Q: The target is a type II toxin-antitoxin system VapC family toxin from Spirosomataceae: MIYFDTDVLINYLIEQDSVKNQKAIQLYQEASKNGVFFCSLLCLQEAAFVLARLKVSANDIKTMVDGLMTSQTVNYDVVNYRRAIELARKIGFQNINDCIHTALAETHCKELYTFNQSDFKKIQKHTQLK

The starting antibody Fv, numbered sequentially along its heavy (HC) and light (LC) chains: VH: EVQLQESGPSLVKPSQTLSLTCSVTGDFLVNDTWSWIRKFPGNKLEYMGYISLLGRYYYHPSLKSRISITRDTSKNQYYLQLNSVTTEDTATYYCASLNDIVWGAGTTVTVSS VL: DIVLTQSPATLSVTPGDSVSLSCRASQSVENLFHWYQQKSHESPRLLIKYATTLASGIPSRFSGSGSGTDFTLSINSVETEDFGMYFCQQGYSRLRTFGGGTKLEIK

Predicted complex (target, then binder):
């Protein structure tokens, strides 16, 4: 499974940057075709918030978010949360959501896709995720 | 399977407005970005513009003053309007999805007196 | 505008031959690049997406290569149904552009 972070999902759903949008489309189509697409309810929650701030209508937000849900979509649990806290102690609590994404990806996936390489380079020192 | 079908007039007089409809089946308009492309005599393809899922649009700069792309999500249709046409607008017009890259059958429009 | 230059303009071959079609971009488009086939009286059909990925339902005798500015579509052992027009297209800029086309015709 491959964990898609919120930034990749937003760039898939809407065109803010043409290059990132096209790359996100390619990544999603390949992962979905191969049955390895994974995202969490935290990703969907964050995406819904961002879409609302971009003035997307409530009905359109529902359709977009529902379209990304799969039978493998999960919420984080206490074990994931405790792991995220350990990561945040090392890299800073301002990154707590990225730490939760990483903890979920460690549990369910082998890879994590992000366009935000600089933030995840700090986390990458403390995880085996690629 | 996504299918796109263009409809509209095959003959338009100069200075009038060309209006085309694309009917989409097998997917919802909110799941892709939807475009208009035309093929001129001589096999030149031109990307005219698109409308995104947010209702945001992009138009070819040479057409910006006279093109409009709109949609009706309740009918699962999107539209092209091209104002003030000339004989140089004679082409085969295609609707196409941008992410899934599926083309309609195309409709030939002749601009002539 | 990103200009795509296709060569050759016309390629005459016998069924069974292997051929390569070229498309060159005026600036890098990374891998945001696609190949289409259009036969007479048909709409364009996607062959290769993202420079190298074979589209669904396309025979494996088609392949794409290249990145950046230089792209190649290869057809291994041309069949009679392959004759027609071939177009390249870039998706790097918002103003998406097409090449001028290559006509593949029977010798």
């Amino acid at each position: 499974m491959i964990y898609f972070d919120t930034d990749v999902l937003i760039n898939y759903l809407i065109e803010q940057d043409s290059v990132k949008n096209q790359k996100a489309i390619q990544l999603y189509q390949e992962a979905s075709k191969n049955g390895v697409f994974f995202c969490s309810l935290l990703c969907l929650q964050e995406a819904a918030f961002v879409l609302a701030r971009l003035k997307v209508s409530a009905n359109d937000i529902k359709t977009m978010v529902d379209g990304l849900m799969t039978s493998q979509t999960v919420n984080y649990d206490v074990v994931n949360y405790r792991r995220a806290i350990e990561l945040a102690r090392k890299i800073g609590f301002q990154n707590i959501n990225d730490c939760i994404h990483t903890a979920l990806a460690e549990t369910h996936c082998k890879e994590l896709y992000t366009f935000n390489q600089s933030d995840f380079k700090k986390i990458q020192k403390h995880t085996q995720l690629k | 399977e996504v299918q796109l079908q263009e409809s509209g007039p095959s003959l338009v007089k100069p200075s009038q407005t060309l209006s085309l409809t694309c009917s989409v089946t097998g997917d919802f308009l909110v799941n892709d970005t939807w475009s208009w492309i035309r093929k001129f005599p001589g096999n030149k393809l031109e990307y005219m513009g698109y409308i995104s899922l947010l209702g945001r649009y992009y138009y070819h700069p040479s057409l910006k003053s006279r093109i409009s792309i709109t949609r009706d999500t309740s009918k699962n249709q999107y539209y092209l309007q091209l104002n003030s046409v000339t004989t140089e607008d004679t082409a085969t017009y295609y609707c196409a999805s941008l992410n899934d890259i599926v083309w309609g059958a195309g409709t030939t429009v002749t601009v002539s007196s | 505008d990103i200009v795509l230059t296709q060569s050759p303009a016309t390629l005459s071959v016998t069924p069974g031959d292997s051929v390569s079609l070229s498309c060159r971009a005026s600036q890098s488009v990374e891998n945001l690049f696609h190949w289409y086939q259009q036969k007479s009286h048909e709409s364009p059909r996607l062959l290769i997406k993202y420079a190298t990925t074979l589209a669904s339902g396309i025979p494996s005798r088609f392949s794409g290569s290249g990145s950046g500015t230089d792209f190649t579509l290869s057809i291994n052992s041309v069949e009679t149904e392959d004759f027609g027009m071939y177009f390249c297209q870039q998706g790097y800029s918002r103003l998406r552009t097409f090449g001028g086309g290559t006509k593949l015709e029977i010798k």

A: All structures and binding outcomes here are computed predictions, not measurements.

Q: HC D100 grazes target Q29, and LC R96 grazes target E15, S18 and Q22. True or false: HC D100E with LC R96E strengthens predicted binding.

A: False; predicted binding weakens, with no reliable pose. An acid near target E15 may be repelled. The starting design remains the baseline.

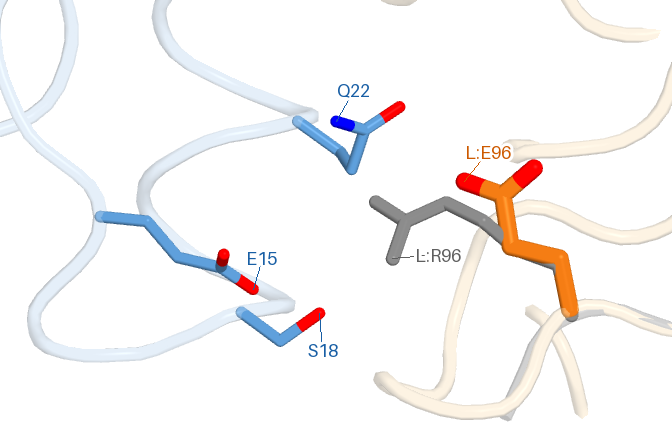
LC R96E overlaid on the baseline pose near target E15, S18 and Q22, with the old side chain gray, the new orange and target residues blue. Only one of the repeated predictions is pictured each time, with dashes for its possible hydrogen bonds; the text goes by what most predictions agree on, which may be fewer bonds.

Q: HC L53 packs against target L13, while LC G91 skims target S18 and Q22. Would HC L53M with LC G91A be expected to raise or lower binding?

A: Raise it, most likely, so both carry forward. HC M53 keeps target L13 and adds M64, while LC A91 stays marginal. Flexible methionine may fill this hydrophobic patch better.

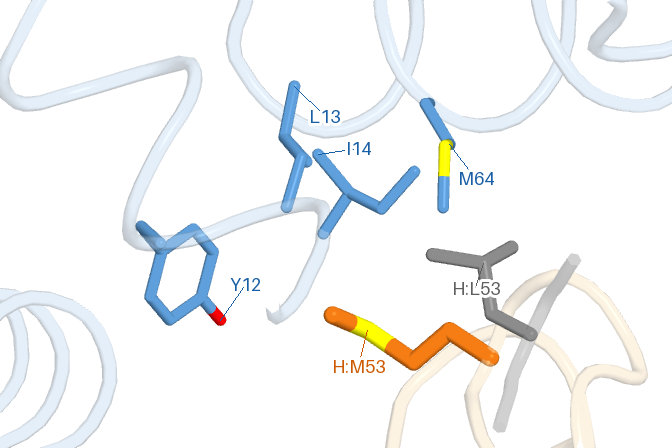
HC L53M beside target Y12, L13, I14 and M64.

Q: HC L54 touches target I14, V56 and M64; HC L98 brushes target Q22. How does HC L54T/L98V compare with the baseline?

A: It probably outperforms the baseline and replaces it. HC T54 keeps only target V56, and HC V98 still brushes Q22. LC R94 loses a backbone hydrogen bond to target E15, but HC F28 gains target T63, and HC V30 and T73 gain target D60. Smaller side chains may let the heavy chain settle closer.

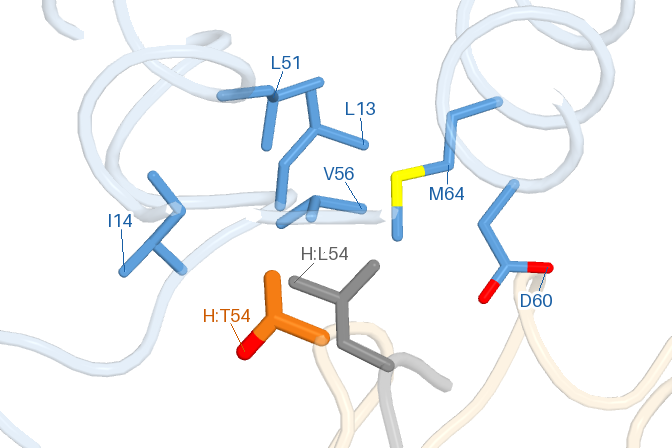
HC L54T among target L13, I14, L51, V56, D60 and M64.

Q: I only have budget for improvements. HC N31 grazes target Y12 and T63, and LC R96 grazes target Q22. Does HC N31F with LC R96L qualify?

A: It doesn't; predicted binding drops. HC F31 packs against target T63, M64 and G67, and neighbors of LC L96 gain contacts, though L96 itself loses touch. The contacts don't explain the decline; the arginine may matter indirectly.

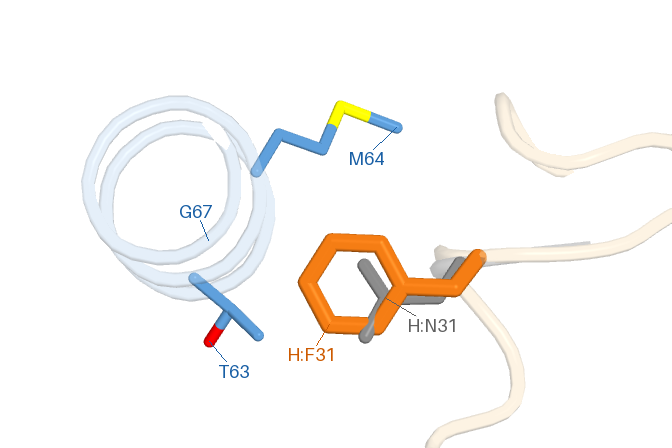
HC N31F beside target T63, M64 and G67.

Q: HC M53 contacts target Y12 and L13. LC N31 hydrogen-bonds to target Q26, LC R94 rests against E15, and LC R96 skims Q22. True or false: HC M53I with LC N31T/R94Y/R96S strengthens predicted binding.

A: False; predicted binding is far weaker, without a dependable pose. Removing two positive charges near target E15 could be costly, but four substitutions obscure the cause.

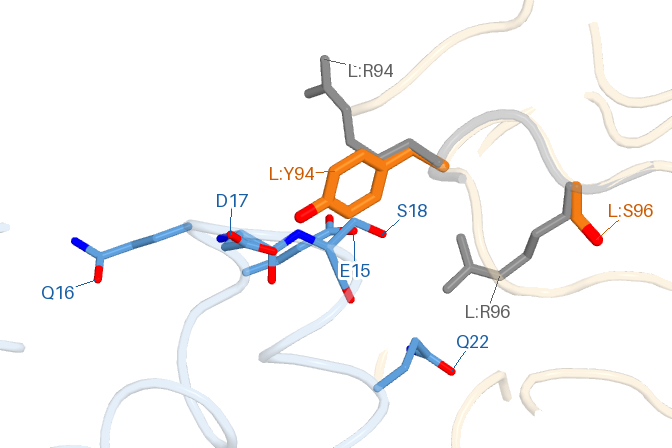
LC R94Y/R96S overlaid on the baseline pose near target E15, Q16, D17, S18 and Q22.

Q: HC T54 meets target V56, HC R56 has no stable contact, and LC Y50 and Y92 lie against target Q26 and V19, respectively. Would HC T54Y/R56A with LC Y50D/Y92S be expected to raise or lower binding?

A: Lower it sharply, most likely; no convincing pose emerges. Two packing rings disappear, and tyrosine may crowd the space where threonine fits.

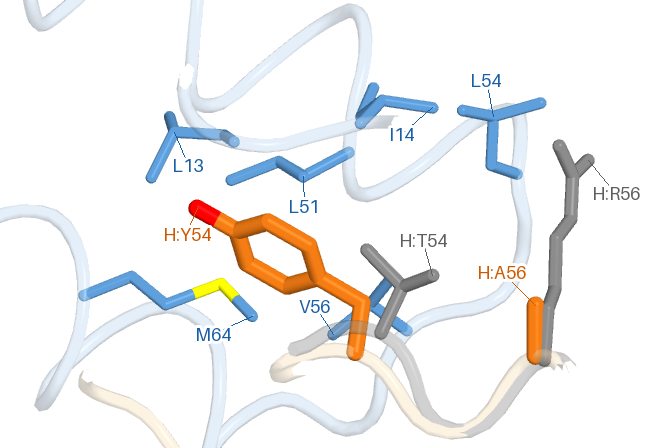
HC T54Y/R56A overlaid on the baseline pose near target L13, I14, L51, L54, V56 and M64.

Q: HC N31 brushes target Y12 and T63, HC Y50 packs and hydrogen-bonds with target E15, and LC L32 covers target V19 and Q22. How does HC N31S/Y50F with LC L32P compare?

A: It probably underperforms the baseline badly, and its placement is uncertain. Phenylalanine lacks the hydroxyl that bonds to target E15, and proline may distort the light-chain loop.

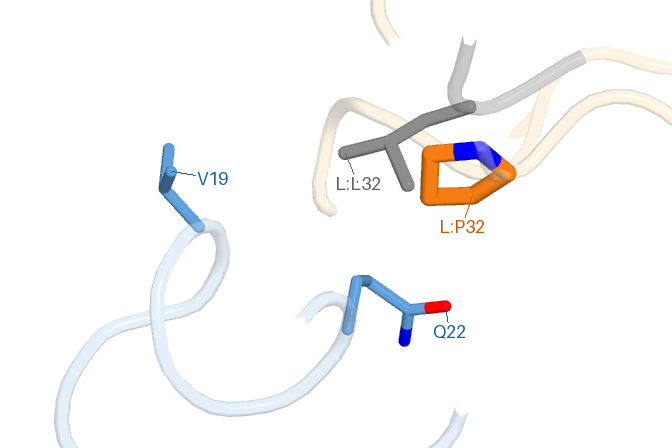
LC L32P beside target V19 and Q22.

Q: HC Y50 bonds to target E15, while LC N31 bonds to target Q26 and LC Y50 packs against it. Does HC Y50E with LC N31H/Y50W earn a place in my budget?

A: It doesn't; predicted binding falls steeply, with no trustworthy pose. Glutamate facing target E15 suggests repulsion, though the larger rings near target Q26 could contribute.

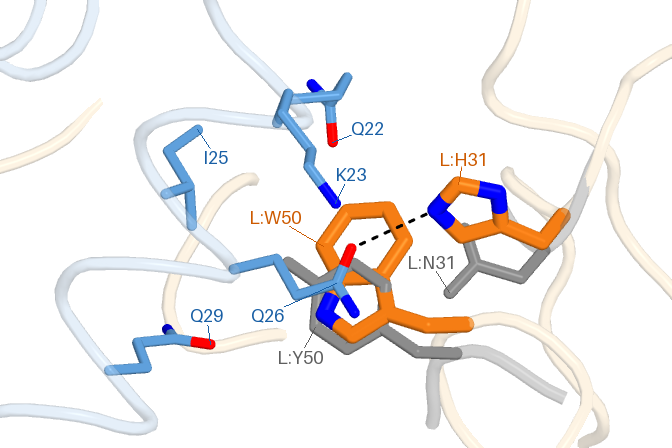
LC N31H/Y50W near target Q22, K23, I25, Q26 and Q29.

Q: HC S52 has no lasting contact, and LC A91 skims target Q22. True or false: HC S52A with LC A91T strengthens predicted binding.

A: True, predicted binding improves, making this the baseline. HC A52 packs against target E15, and LC T91 forms side-chain and backbone hydrogen bonds with target Q22. These gains apparently outweigh LC N31 losing target Q26 and LC R94 losing target E15.

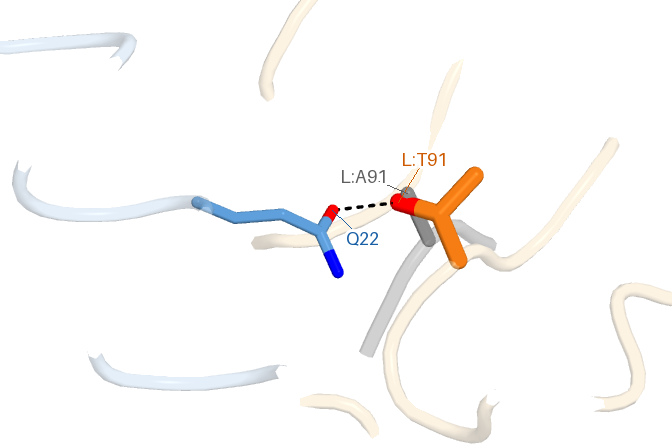
LC A91T beside target Q22.

Q: HC N31 grazes target Y12 and T63, HC A52 touches target E15, and LC Y50 touches target Q26. Would HC N31S/A52L with LC Y50W be expected to raise or lower binding?

A: Lower it, most likely. HC S31 reaches target L13, HC L52 keeps E15, and LC W50 spans I25, Q26 and Q29. However, HC M53 loses target Y12 and L13, and HC F28 loses T63. The added bulk may displace the heavy chain.

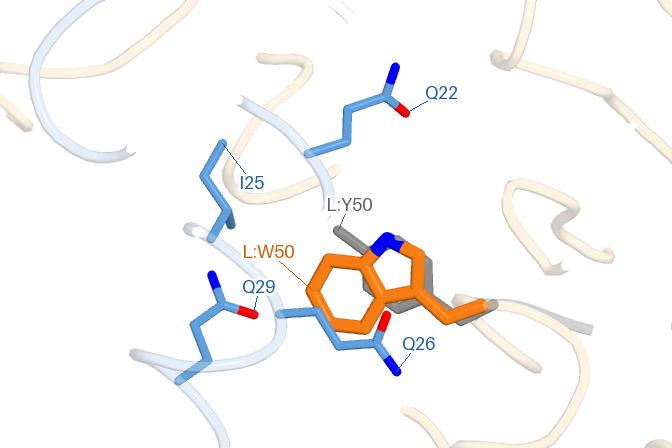
LC Y50W beside target Q22, I25, Q26 and Q29.

Q: HC N99 packs against target I25 and makes a backbone hydrogen bond with Q29; LC R96 brushes target S18 and Q22. How does HC N99Q with LC R96F compare?

A: It probably falls far below the baseline. HC Q99 keeps those contacts and adds a hydrogen bond to target Y12, LC F96 brushes only Q22, and HC T73 loses packing with D60. This hardly explains the drop, but every variant replacing LC R96 has fared worse.

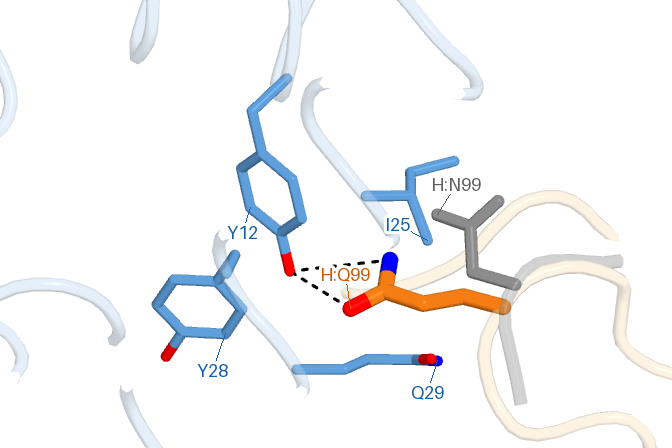
HC N99Q among target Y12, I25, Y28 and Q29.

Q: HC V30 nestles against target D60, T63 and M64, and LC E30 forms a salt bridge with target K23. Is HC V30F with LC E30S worth my budget?

A: It isn't; predicted binding drops sharply and the pose is unresolved. The ring may not fit against the helix, and serine gives up the salt bridge. Either could be responsible.

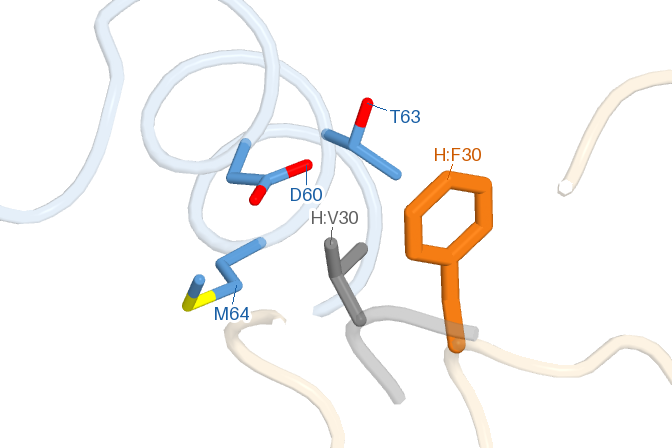
HC V30F beside target D60, T63 and M64.

Q: HC F28 touches target T63, HC L29 has no steady partner, HC N31 skims target Y12 and T63, and LC T91 bonds to target Q22. True or false: HC F28N/L29I/N31M with LC T91A strengthens predicted binding.

A: True, predicted binding improves, and all four carry forward. HC M31 covers target T63, M64 and G67, HC N28 keeps T63, and HC I29 stays uninvolved. LC A91 gives up the Q22 bonds, while LC N31 regains Q26; HC M53 loses Y12 and HC T73 loses D60. Methionine's packing may drive the gain, although phenylalanine reaches the same patch in a losing variant, so contact alone is no guarantee.

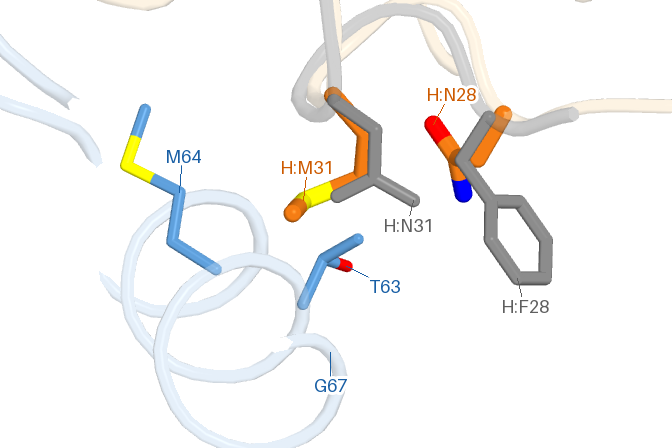
HC F28N/N31M near target T63, M64 and G67.

Q: HC N99 still engages target I25 and Q29, while HC Y58 and I101 lack stable contacts. Would HC Y58F/N99Q/I101L be expected to raise or lower binding?

A: Raise it, most likely, so it becomes the baseline. The longer HC Q99 keeps both partners and packs and hydrogen-bonds with target Y12. HC F58 and L101 make no steady contact, and LC N31 loses target Q26. Glutamine plausibly helps, which casts suspicion on LC R96F in the earlier pairing, though neither is tested alone.

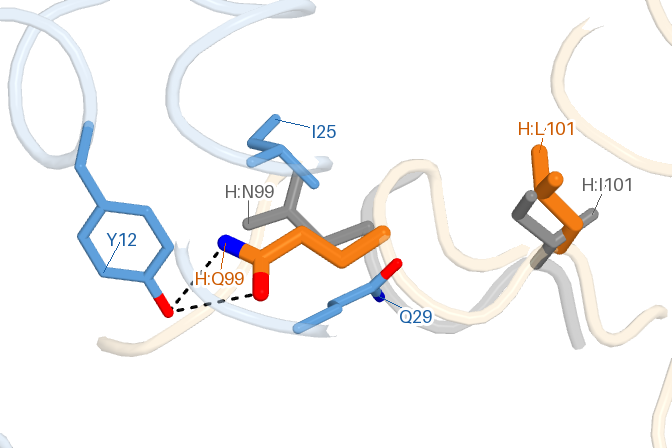
HC N99Q/I101L with target Y12, I25 and Q29.

Q: Which design is best overall?

A: That last variant, predicted to bind far better than the start, with a confidently modelled interface: VH: EVQLQESGPSLVKPSQTLSLTCSVTGDNIVMDTWSWIRKFPGNKLEYMGYIAMTGRYFYHPSLKSRISITRDTSKNQYYLQLNSVTTEDTATYYCASVQDLVWGAGTTVTVSS VL: DIVLTQSPATLSVTPGDSVSLSCRASQSVENLFHWYQQKSHESPRLLIKYATTLASGIPSRFSGSGSGTDFTLSINSVETEDFGMYFCQQAYSRLRTFGGGTKLEIK

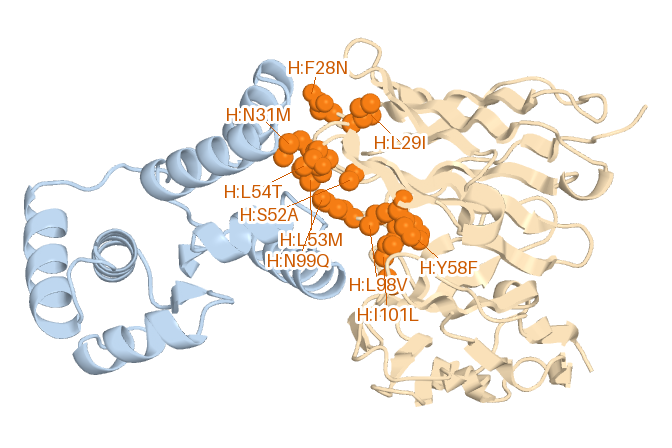
The final complex, target pale blue and binder pale orange, with side chains that differ from the start as orange spheres.

Q: What does this target want from a binder?

A: The predictions favor flexible methionines at HC 31 and 53 around target M64, with compact HC V30, A52 and T54 against target T63, E15 and V56, respectively. They favor polar partners too: HC Y50 for target E15, HC Q99 for Y12 and Q29, HC R71 for D60, and LC E30 for K23. LC L32, Y50 and Y92 supply packing along the target helix bearing V19, Q22 and Q26.

They disfavor acids near target E15, replacing LC R96, proline at LC 32, and extra bulk at HC 30, 52 and 54 or LC 50. Because every variant combines substitutions, each of these preferences remains an inference.